# Side-chain changes in a helical minibinder against a DUF2059 protein

A tyrosine that both packs against the binder and hydrogen-bonds to its backbone marks this site on the target, a DUF2059 domain-containing protein from Alteromonadales. The 72-residue binder meets the site mainly through the second of its two helices. All structures and binding effects described here, however plausible, are computed rather than measured.

Target sequence: MKKLLLSLVFILSFPANSYADSGVRDSLERMFELTDMQAMIDSSHAQINQMFSQMAKEQNISDEQKVIFEKHRKKLQRMLVESLSWDKIKEPIIEAYSQVYTKAEIDELIVFYESPLGQKMIKKMPELMQVSMQVMQETSMSLIPQMQALQEEFQRELREQEEI

Starting binder: SLEEAQREIREAQKRFREFLEELKKRVEESGSPEVAASAALEAAPGFVELIKTIAAILGRLLLEMVKEGSRR

Predicted complex (target, then binder):
């Protein structure tokens, strides 16, 4: 049975923490330090702020609507930071990792991450993931206008069919 | 709508859960320490993508509310 699914749902829906064994917790905290987990989460909030600004531009809303959106967007961003900051999500993440890995496995990962090769992988992985995500976003974004164009053509064809 | 946003969030959580199951399966089938290390590193960016997806859903909901509210 997969406990990770329940733990992830609890991260997003459930405020109470489960206690992981202290040995596992200490090992996971070291692993998260080695892999810069806090910095990754912190930078995601800056990316979210940029995404919100882009949404207002892309939706072609009026200047009056932009003022209203900006006011409430600041409230939304504060809510997200307060609920999904590293300080708030660290405990649910510890629980999720402890459902997947044993302490022994985490300790072996730490030894690897401290090695020269592990350090190189940690430094290069964010770059690789960034490139992969950007490719995925660009591919998905190019599909949206294509689907919209197909929908408009379909509607036009239906109207022409009714005339005949 | 609020109900539609809740559904989209649950679907995003489901997709992330499936992603984590795939990572776990890869680690279990490989037995390789390097594969385990790579999978552990992939989980964190996957969680970041979930956070960003939820934020996008809520941002769209807010934008819909602004458009409707400005007419009323």
């Amino acid at each position: 049975m997969k406990k990770l699914l329940l733990s992830l749902v609890f991260i997003l829906s459930f405020p109470a923490n489960s206690y992981a064994d202290s040995g596992v917790r200490d090992s996971l905290e070291r692993m998260f330090e080695l892999t810069d987990m806090q910095a990754m989460i912190d930078s995601s909030h800056a990316q979210i702020n940029q995404m919100f600004s882009q949404m207002a531009k892309e939706q072609n809303i009026s200047d009056e609507q932009k003022v209203i959106f900006e006011k409430h967007r600041k409230k939304l961003q504060r809510m997200l930071v307060e609920s999904l900051s590293w300080d708030k999500i660290k405990e649910p993440i510890i629980e999720a990792y402890s459902q997947v890995y044993t302490k022994a496995e985490i300790d072996e990962l730490i030894v690897f991450y401290e090695s020269p090769l592990g350090q190189k992988m940690i430094k290069k992985m964010p770059e690789l993931m960034q490139v992969s995500m950007q490719v995925m976003q660009e591919t998905s974004m190019s599909l949206i206008p294509q689907m919209q164009a197909l929908q408009e053509e379909f509607q036009r064809e239906l109207r022409e069919q009714e005339e005949i | 709508s609020l109900e539609e946003a809740q559904r989209e969030i649950r679907e995003a959580q489901k997709r992330f859960r499936e992603f984590l199951e795939e990572l776990k399966k890869r680690v279990e089938e490989s037995g390789s320490p390097e594969v385990a290390a790579s999978a552990a590193l992939e989980a964190a960016p996957g969680f970041v993508e979930l956070i960003k997806t939820i934020a996008a859903i809520l941002g769209r909901l807010l934008l819909e509310m602004v458009k409707e509210g400005s007419r009323r």

Each design is compared with the baseline, the best binder up to that point. Changed residues are always the binder's.

## Ala36 to Lys

Ala36 to Lys is expected to raise affinity for the target. This helix 2 position keeps its backbone hydrogen bond to target Tyr101, and the long, positive side chain adds a salt bridge to target Glu105, the likely source of the gain. This design becomes the baseline.

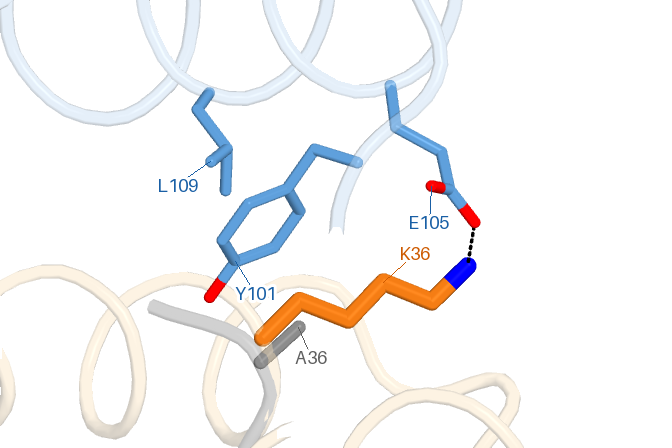
Ala36 to Lys, with the old side chain in gray, the new in orange, and target Tyr101, Glu105 and Leu109 in blue. Only one of the repeated predictions is pictured each time, with dashes for its possible hydrogen bonds; the discussion ignores those that don't recur across predictions.

## Ala43 to His

The binder carrying Ala43 to His underperforms the baseline in predicted binding and is set aside. Alanine packs on target Tyr97, while histidine also reaches Phe32 and Thr35. Its polar ring may be costly to bury in these largely nonpolar surroundings.

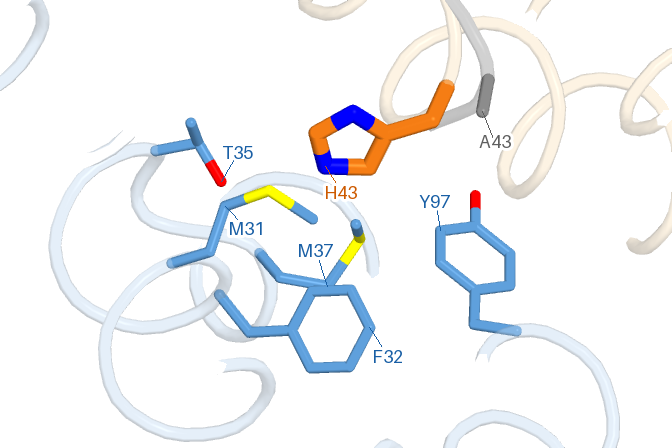
Ala43 to His near target Phe32, Thr35 and Tyr97.

## Ile51 to Val and Lys52 to Leu

The variant with Ile51 to Val and Lys52 to Leu is predicted to bind worse and is dropped. The smaller Val51 still touches target Leu84. Leu52 trades a hydrogen bond to target Gln47 for packing on Gln47, Ile48 and Met136. Either change could be responsible.

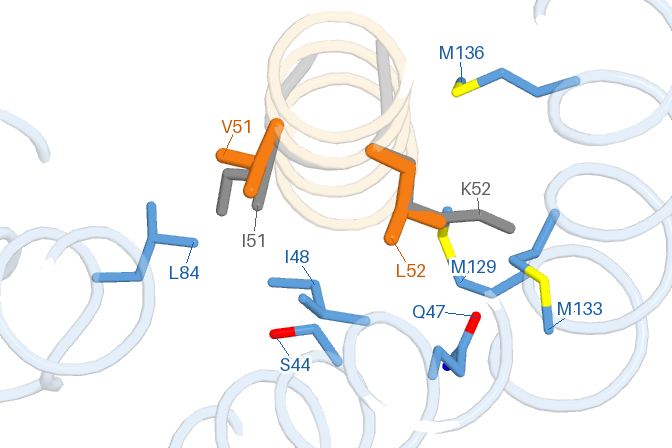
Ile51 to Val and Lys52 to Leu near target Gln47, Ile48 and Leu84, with the old binder overlaid on the new pose.

## Glu34 to Gln, Ala37 to Pro and Ala55 to Ile

With Glu34 to Gln, Ala37 to Pro and Ala55 to Ile, the modelled binder falls far below the baseline and is discarded. No reliable binding arrangement emerges. Proline might disturb the backbone where Ala37 hydrogen-bonds to target Tyr113, and isoleucine might crowd target Ile48 and Phe52. Glu34 has little target contact to lose.

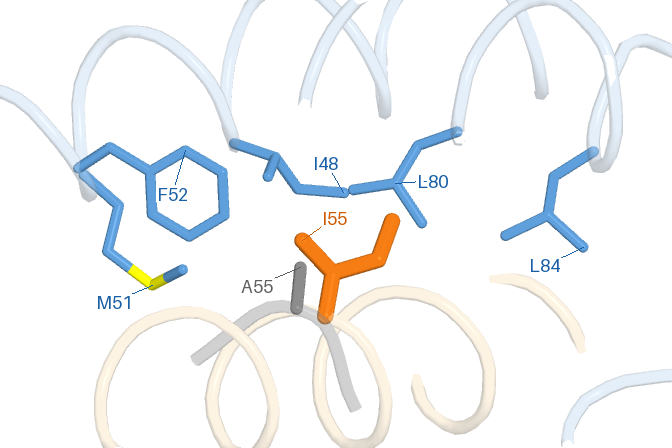
Ala55 to Ile near target Ile48, Met51 and Phe52.

## Arg60 to Ser

Upon changing Arg60 to Ser, the complex is predicted to form about as readily. Both side chains only graze target Met55, so arginine's length and charge appear dispensable. The baseline stands.

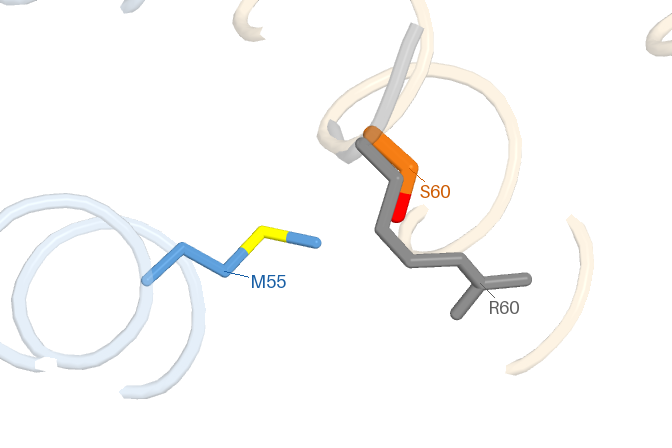
Arg60 to Ser beside target Met55.

## Pro33 to Ile and Ala43 to Ile

The net result of Pro33 to Ile and Ala43 to Ile is improved predicted binding. Pro33 hardly reaches target Leu109, whereas Ile33 packs on Glu108, Leu109 and Phe112. Ile43 keeps target Tyr97 and adds Val100, offering bulk without histidine's polarity. Both plausibly bury more nonpolar surface, and they enter the baseline together.

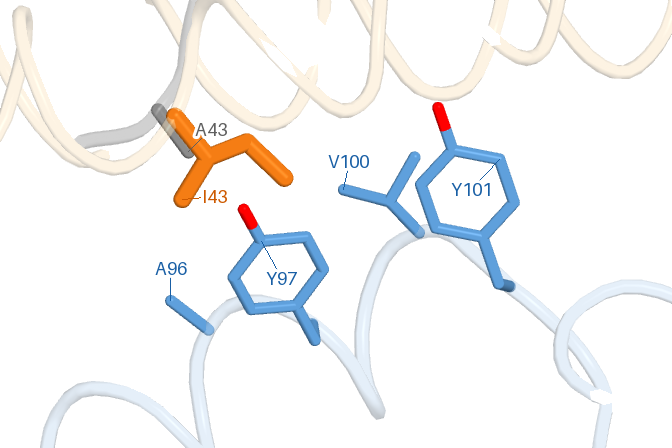
Ala43 to Ile near target Tyr97, Val100 and Tyr101.

## Lys24 to Leu

Lys24 to Leu is expected to lower affinity and is not kept. Either residue packs from helix 1 onto target Val100. Binder Phe47 loses contact with target Phe14, but the local contacts do not explain the decline.

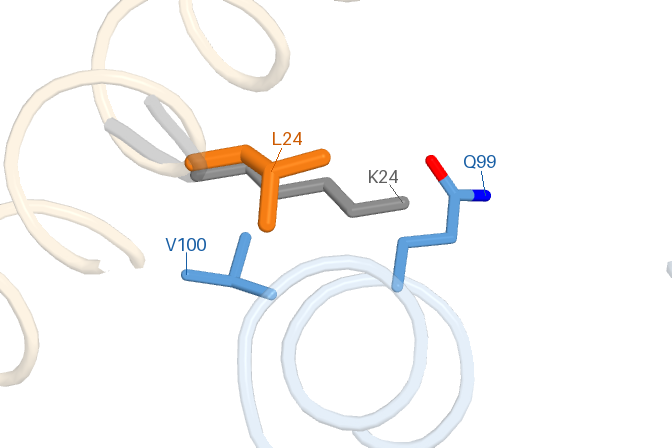
Lys24 to Leu beside target Gln99 and Val100.

## Ala37 to Ser and Glu49 to Arg

The binder carrying Ala37 to Ser and Glu49 to Arg matches the baseline in predicted binding and is not adopted. Serine is small enough to preserve packing on target Phe112 and Tyr113 and the backbone hydrogen bond to Tyr113. Arg49 gives up glutamate's contact with target Met133 at no evident cost.

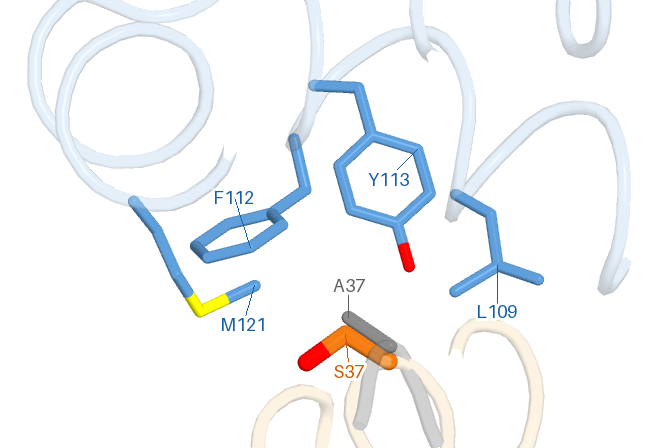
Ala37 to Ser near target Phe112 and Tyr113.

## Lys52 to Ile

The Lys52 to Ile variant is predicted to bind equivalently, leaving the baseline unchanged. Isoleucine packs on target Gln47 without lysine's hydrogen bond. Losing that bond alone is therefore unlikely to explain the earlier result with Val51 and Leu52.

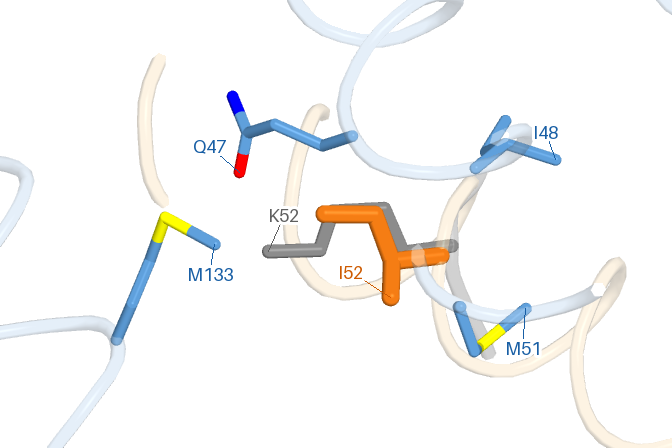
Lys52 to Ile near target Gln47 and Ile48.

## Lys67 to Ile

With Lys67 to Ile, the modelled binder performs like the baseline, which is retained. Near the end of helix 2, packing on target Ile61 persists while the hydrogen bond to Gln59 disappears. Water may readily replace such a peripheral bond.

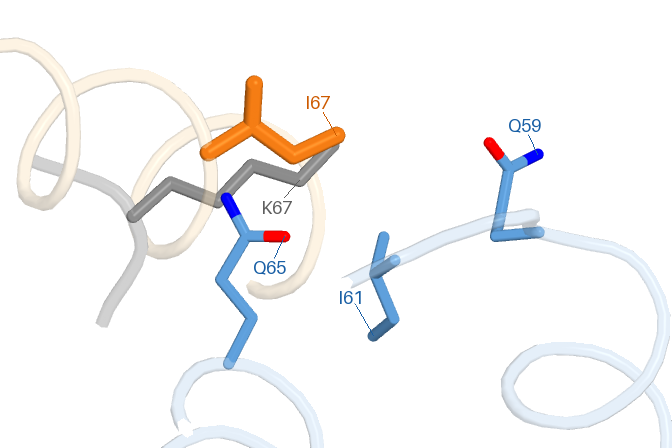
Lys67 to Ile near target Gln59 and Ile61.

## Ala37 to Tyr and Glu42 to Arg

Upon changing Ala37 to Tyr and Glu42 to Arg, the complex is predicted to form less readily, so neither is kept. Tyr37 retains the backbone hydrogen bond to target Tyr113 but packs on Leu109 and Phe112. Binder Ile33 loses those same partners, suggesting that the ring displaces it. Arg42 also loses glutamate's contact with target Met129.

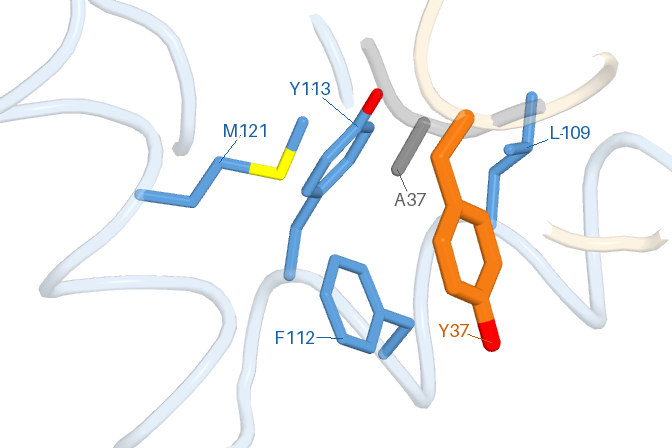
Ala37 to Tyr near target Leu109, Phe112 and Tyr113.

## Gly59 to Ala and Lys67 to Asp

Gly59 to Ala with Lys67 to Asp leaves predicted binding essentially unaffected, and the baseline stays. The new methyl group at 59 packs on target Phe52 and Met55, which glycine only brushes. The short Asp67 loses target Gln59 and Ile61. A gain and a loss may cancel, or both may be minor.

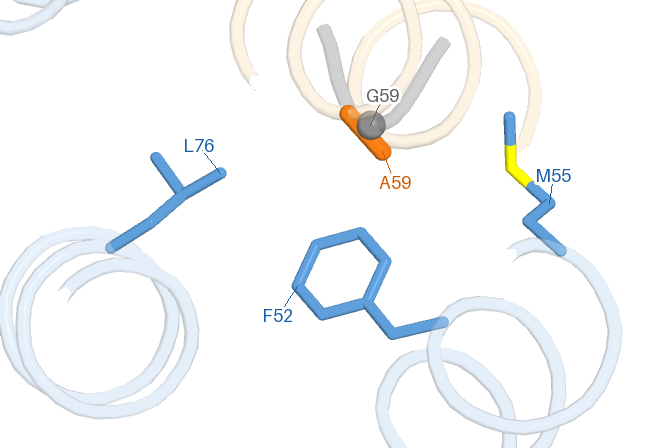
Gly59 to Ala near target Phe52, Met55 and Leu76.

## Lys24 to Gln and Ala40 to Pro

Lys24 to Gln with Ala40 to Pro is expected to lower affinity sharply and is discarded. Gln24 keeps target Val100 and adds a hydrogen bond to the backbone of Gln99. Pro40 gains packing on target Tyr97 and Leu109 but loses the backbone hydrogen bond to Tyr101. Proline, which lacks an amide hydrogen and strains helices, is the likelier cause.

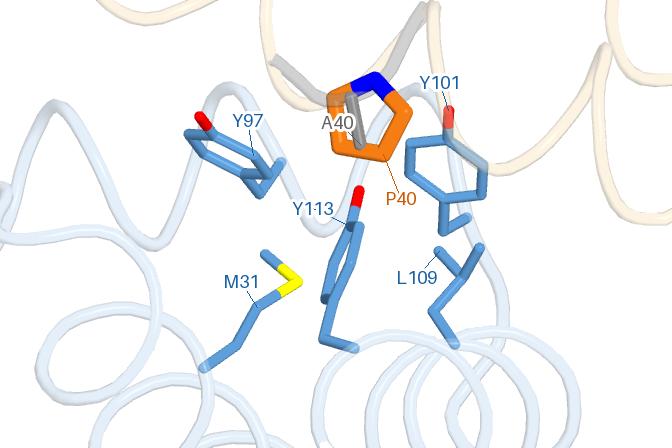
Ala40 to Pro near target Tyr97, Tyr101 and Leu109.

## Gln13 to Lys, Phe19 to Leu and Pro45 to Ala

The binder carrying Gln13 to Lys, Phe19 to Leu and Pro45 to Ala outperforms the baseline in predicted binding and replaces it. In helix 1, Lys13 keeps a hydrogen bond to the backbone of target Ile11 and adds one to that of Ser13. Neither residue at 19 contacts the target steadily. Ala45 retains target Met129 but loses Met40.

The pose shifts, and binder Leu41, Ala44 and Phe47 gain contacts with target Leu128, Tyr97 and Ala96, respectively. Removing proline may relax helix 2, though no single change can be credited.

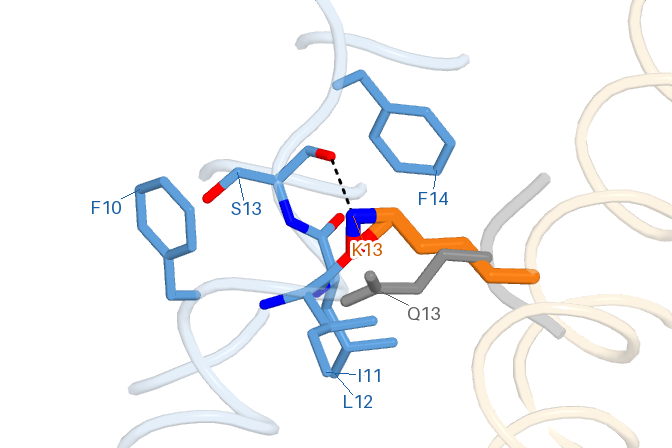
Gln13 to Lys near target Ile11 and Ser13.

## Arg60 to Asn

The Arg60 to Asn variant is predicted to bind comparably and is not adopted. Asparagine packs on target Met55, which arginine scarcely touches, but as with serine the position seems to matter little.

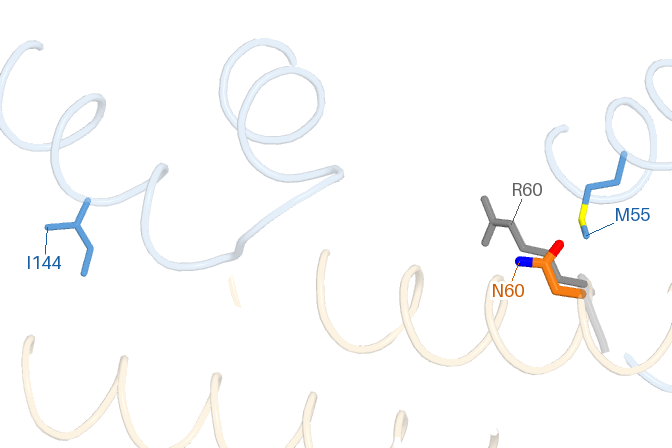
Arg60 to Asn near target Met55 and Ile144.

## Ile43 to Gly and Ala44 to Asp

With Ile43 to Gly and Ala44 to Asp, the modelled binder underperforms the baseline, which is retained. Glycine surrenders packing on target Tyr97 and Val100. Asp44 adds hydrogen bonds to target Thr35 and Tyr97 but places a charge against Met37 and Met40. Lost packing and a buried charge could each outweigh the new bonds.

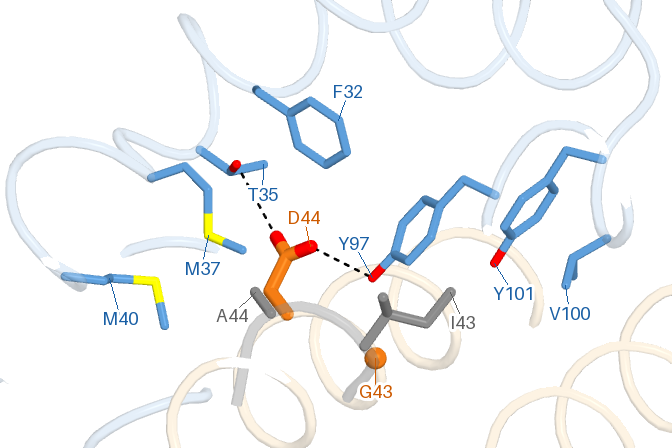
Ile43 to Gly and Ala44 to Asp near target Thr35, Met37, Met40, Tyr97 and Val100.

## Glu8 to Lys

Upon changing Glu8 to Lys, the complex is predicted to form just as readily. This helix 1 position has no lasting target contact with either charge. The baseline is unchanged.

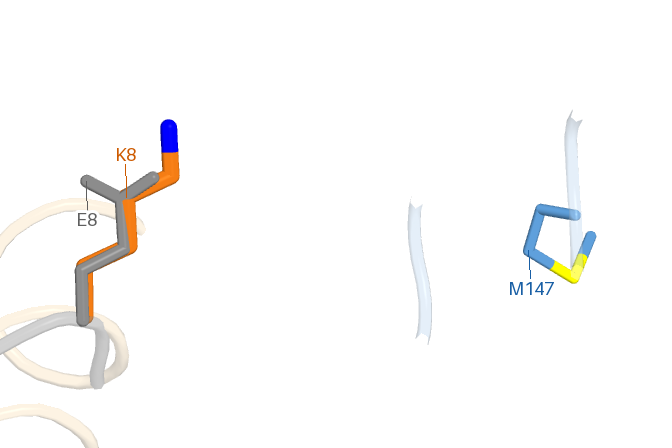
Glu8 to Lys, with target Met147.

## Ala40 to Gly and Lys52 to Ile

The net result of Ala40 to Gly and Lys52 to Ile is similar predicted binding, and neither is kept. Gly40 loses packing on target Tyr101 but, unlike proline, preserves the backbone hydrogen bonds to both Tyr97 and Tyr101. Ile52 again replaces the bond to target Gln47 with packing.

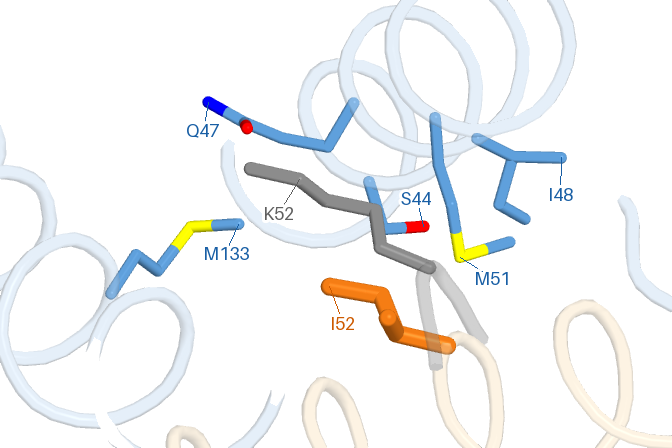
Lys52 to Ile near target Ser44, Gln47 and Ile48.

## Phe47 to Thr and Arg60 to Asn

Phe47 to Thr with Arg60 to Asn is expected to leave affinity intact, and the baseline stands. Thr47 keeps target Ile93 but loses the ring's contacts with Phe14, Pro92 and Ala96, while Asn60 again packs on target Met55. The contacts do not explain why so much packing can be spared.

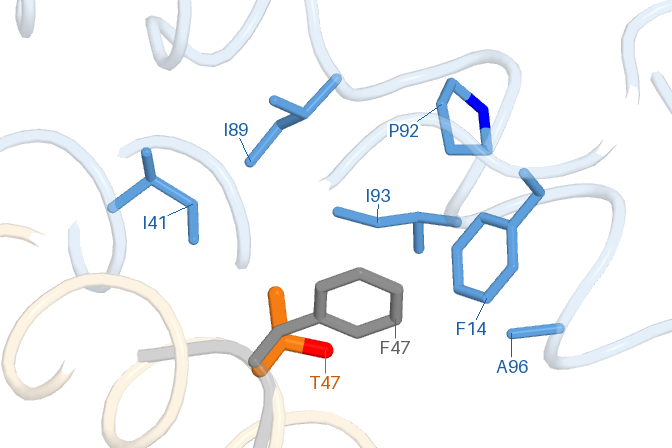
Phe47 to Thr near target Phe14, Pro92, Ile93 and Ala96.

## The resulting binder

The best design combines Gln13 to Lys, Phe19 to Leu, Pro33 to Ile, Ala36 to Lys, Ala43 to Ile and Pro45 to Ala. It is predicted to bind far better than the starting binder, with a confidently modelled interface.

Final binder: SLEEAQREIREAKKRFRELLEELKKRVEESGSIEVKASAALEIAAGFVELIKTIAAILGRLLLEMVKEGSRR

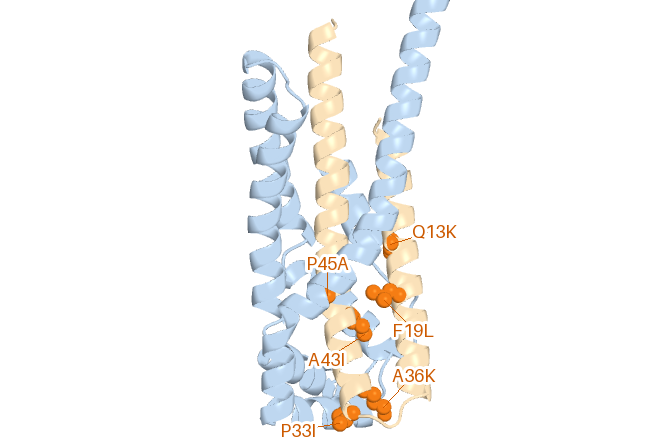
The final complex, with the target in pale blue, the binder in pale orange and the changed side chains as orange spheres.

## What the target asks of a binder

The predictions favor a regular helix whose backbone lies close to target Tyr97, Tyr101 and Tyr113, with small residues at binder positions 37, 40 and 44. They also favor lysine at 36, opposite target Glu105, and the isoleucine pair at 33 and 43, against target Leu109, Phe112, Tyr97 and Val100. Lys13, Leu19 and Ala45 are favored as a group, and lysine is preferred to leucine at 24.

Binder Leu41, Val48, Leu58, Leu62, Leu63 and Val66 supply further nonpolar packing, although their importance is untested. Positions 8, 60 and 67 appear tolerant, as does 52 toward isoleucine.

The predictions disfavor histidine at 43 and, less certainly because other changes accompany them, proline at 37 or 40, tyrosine at 37, glycine at 43, aspartate at 44, and Val51 paired with Leu52. Added contacts alone do not ensure better predicted binding; side chains appear to help when their size and polarity suit the surface they meet.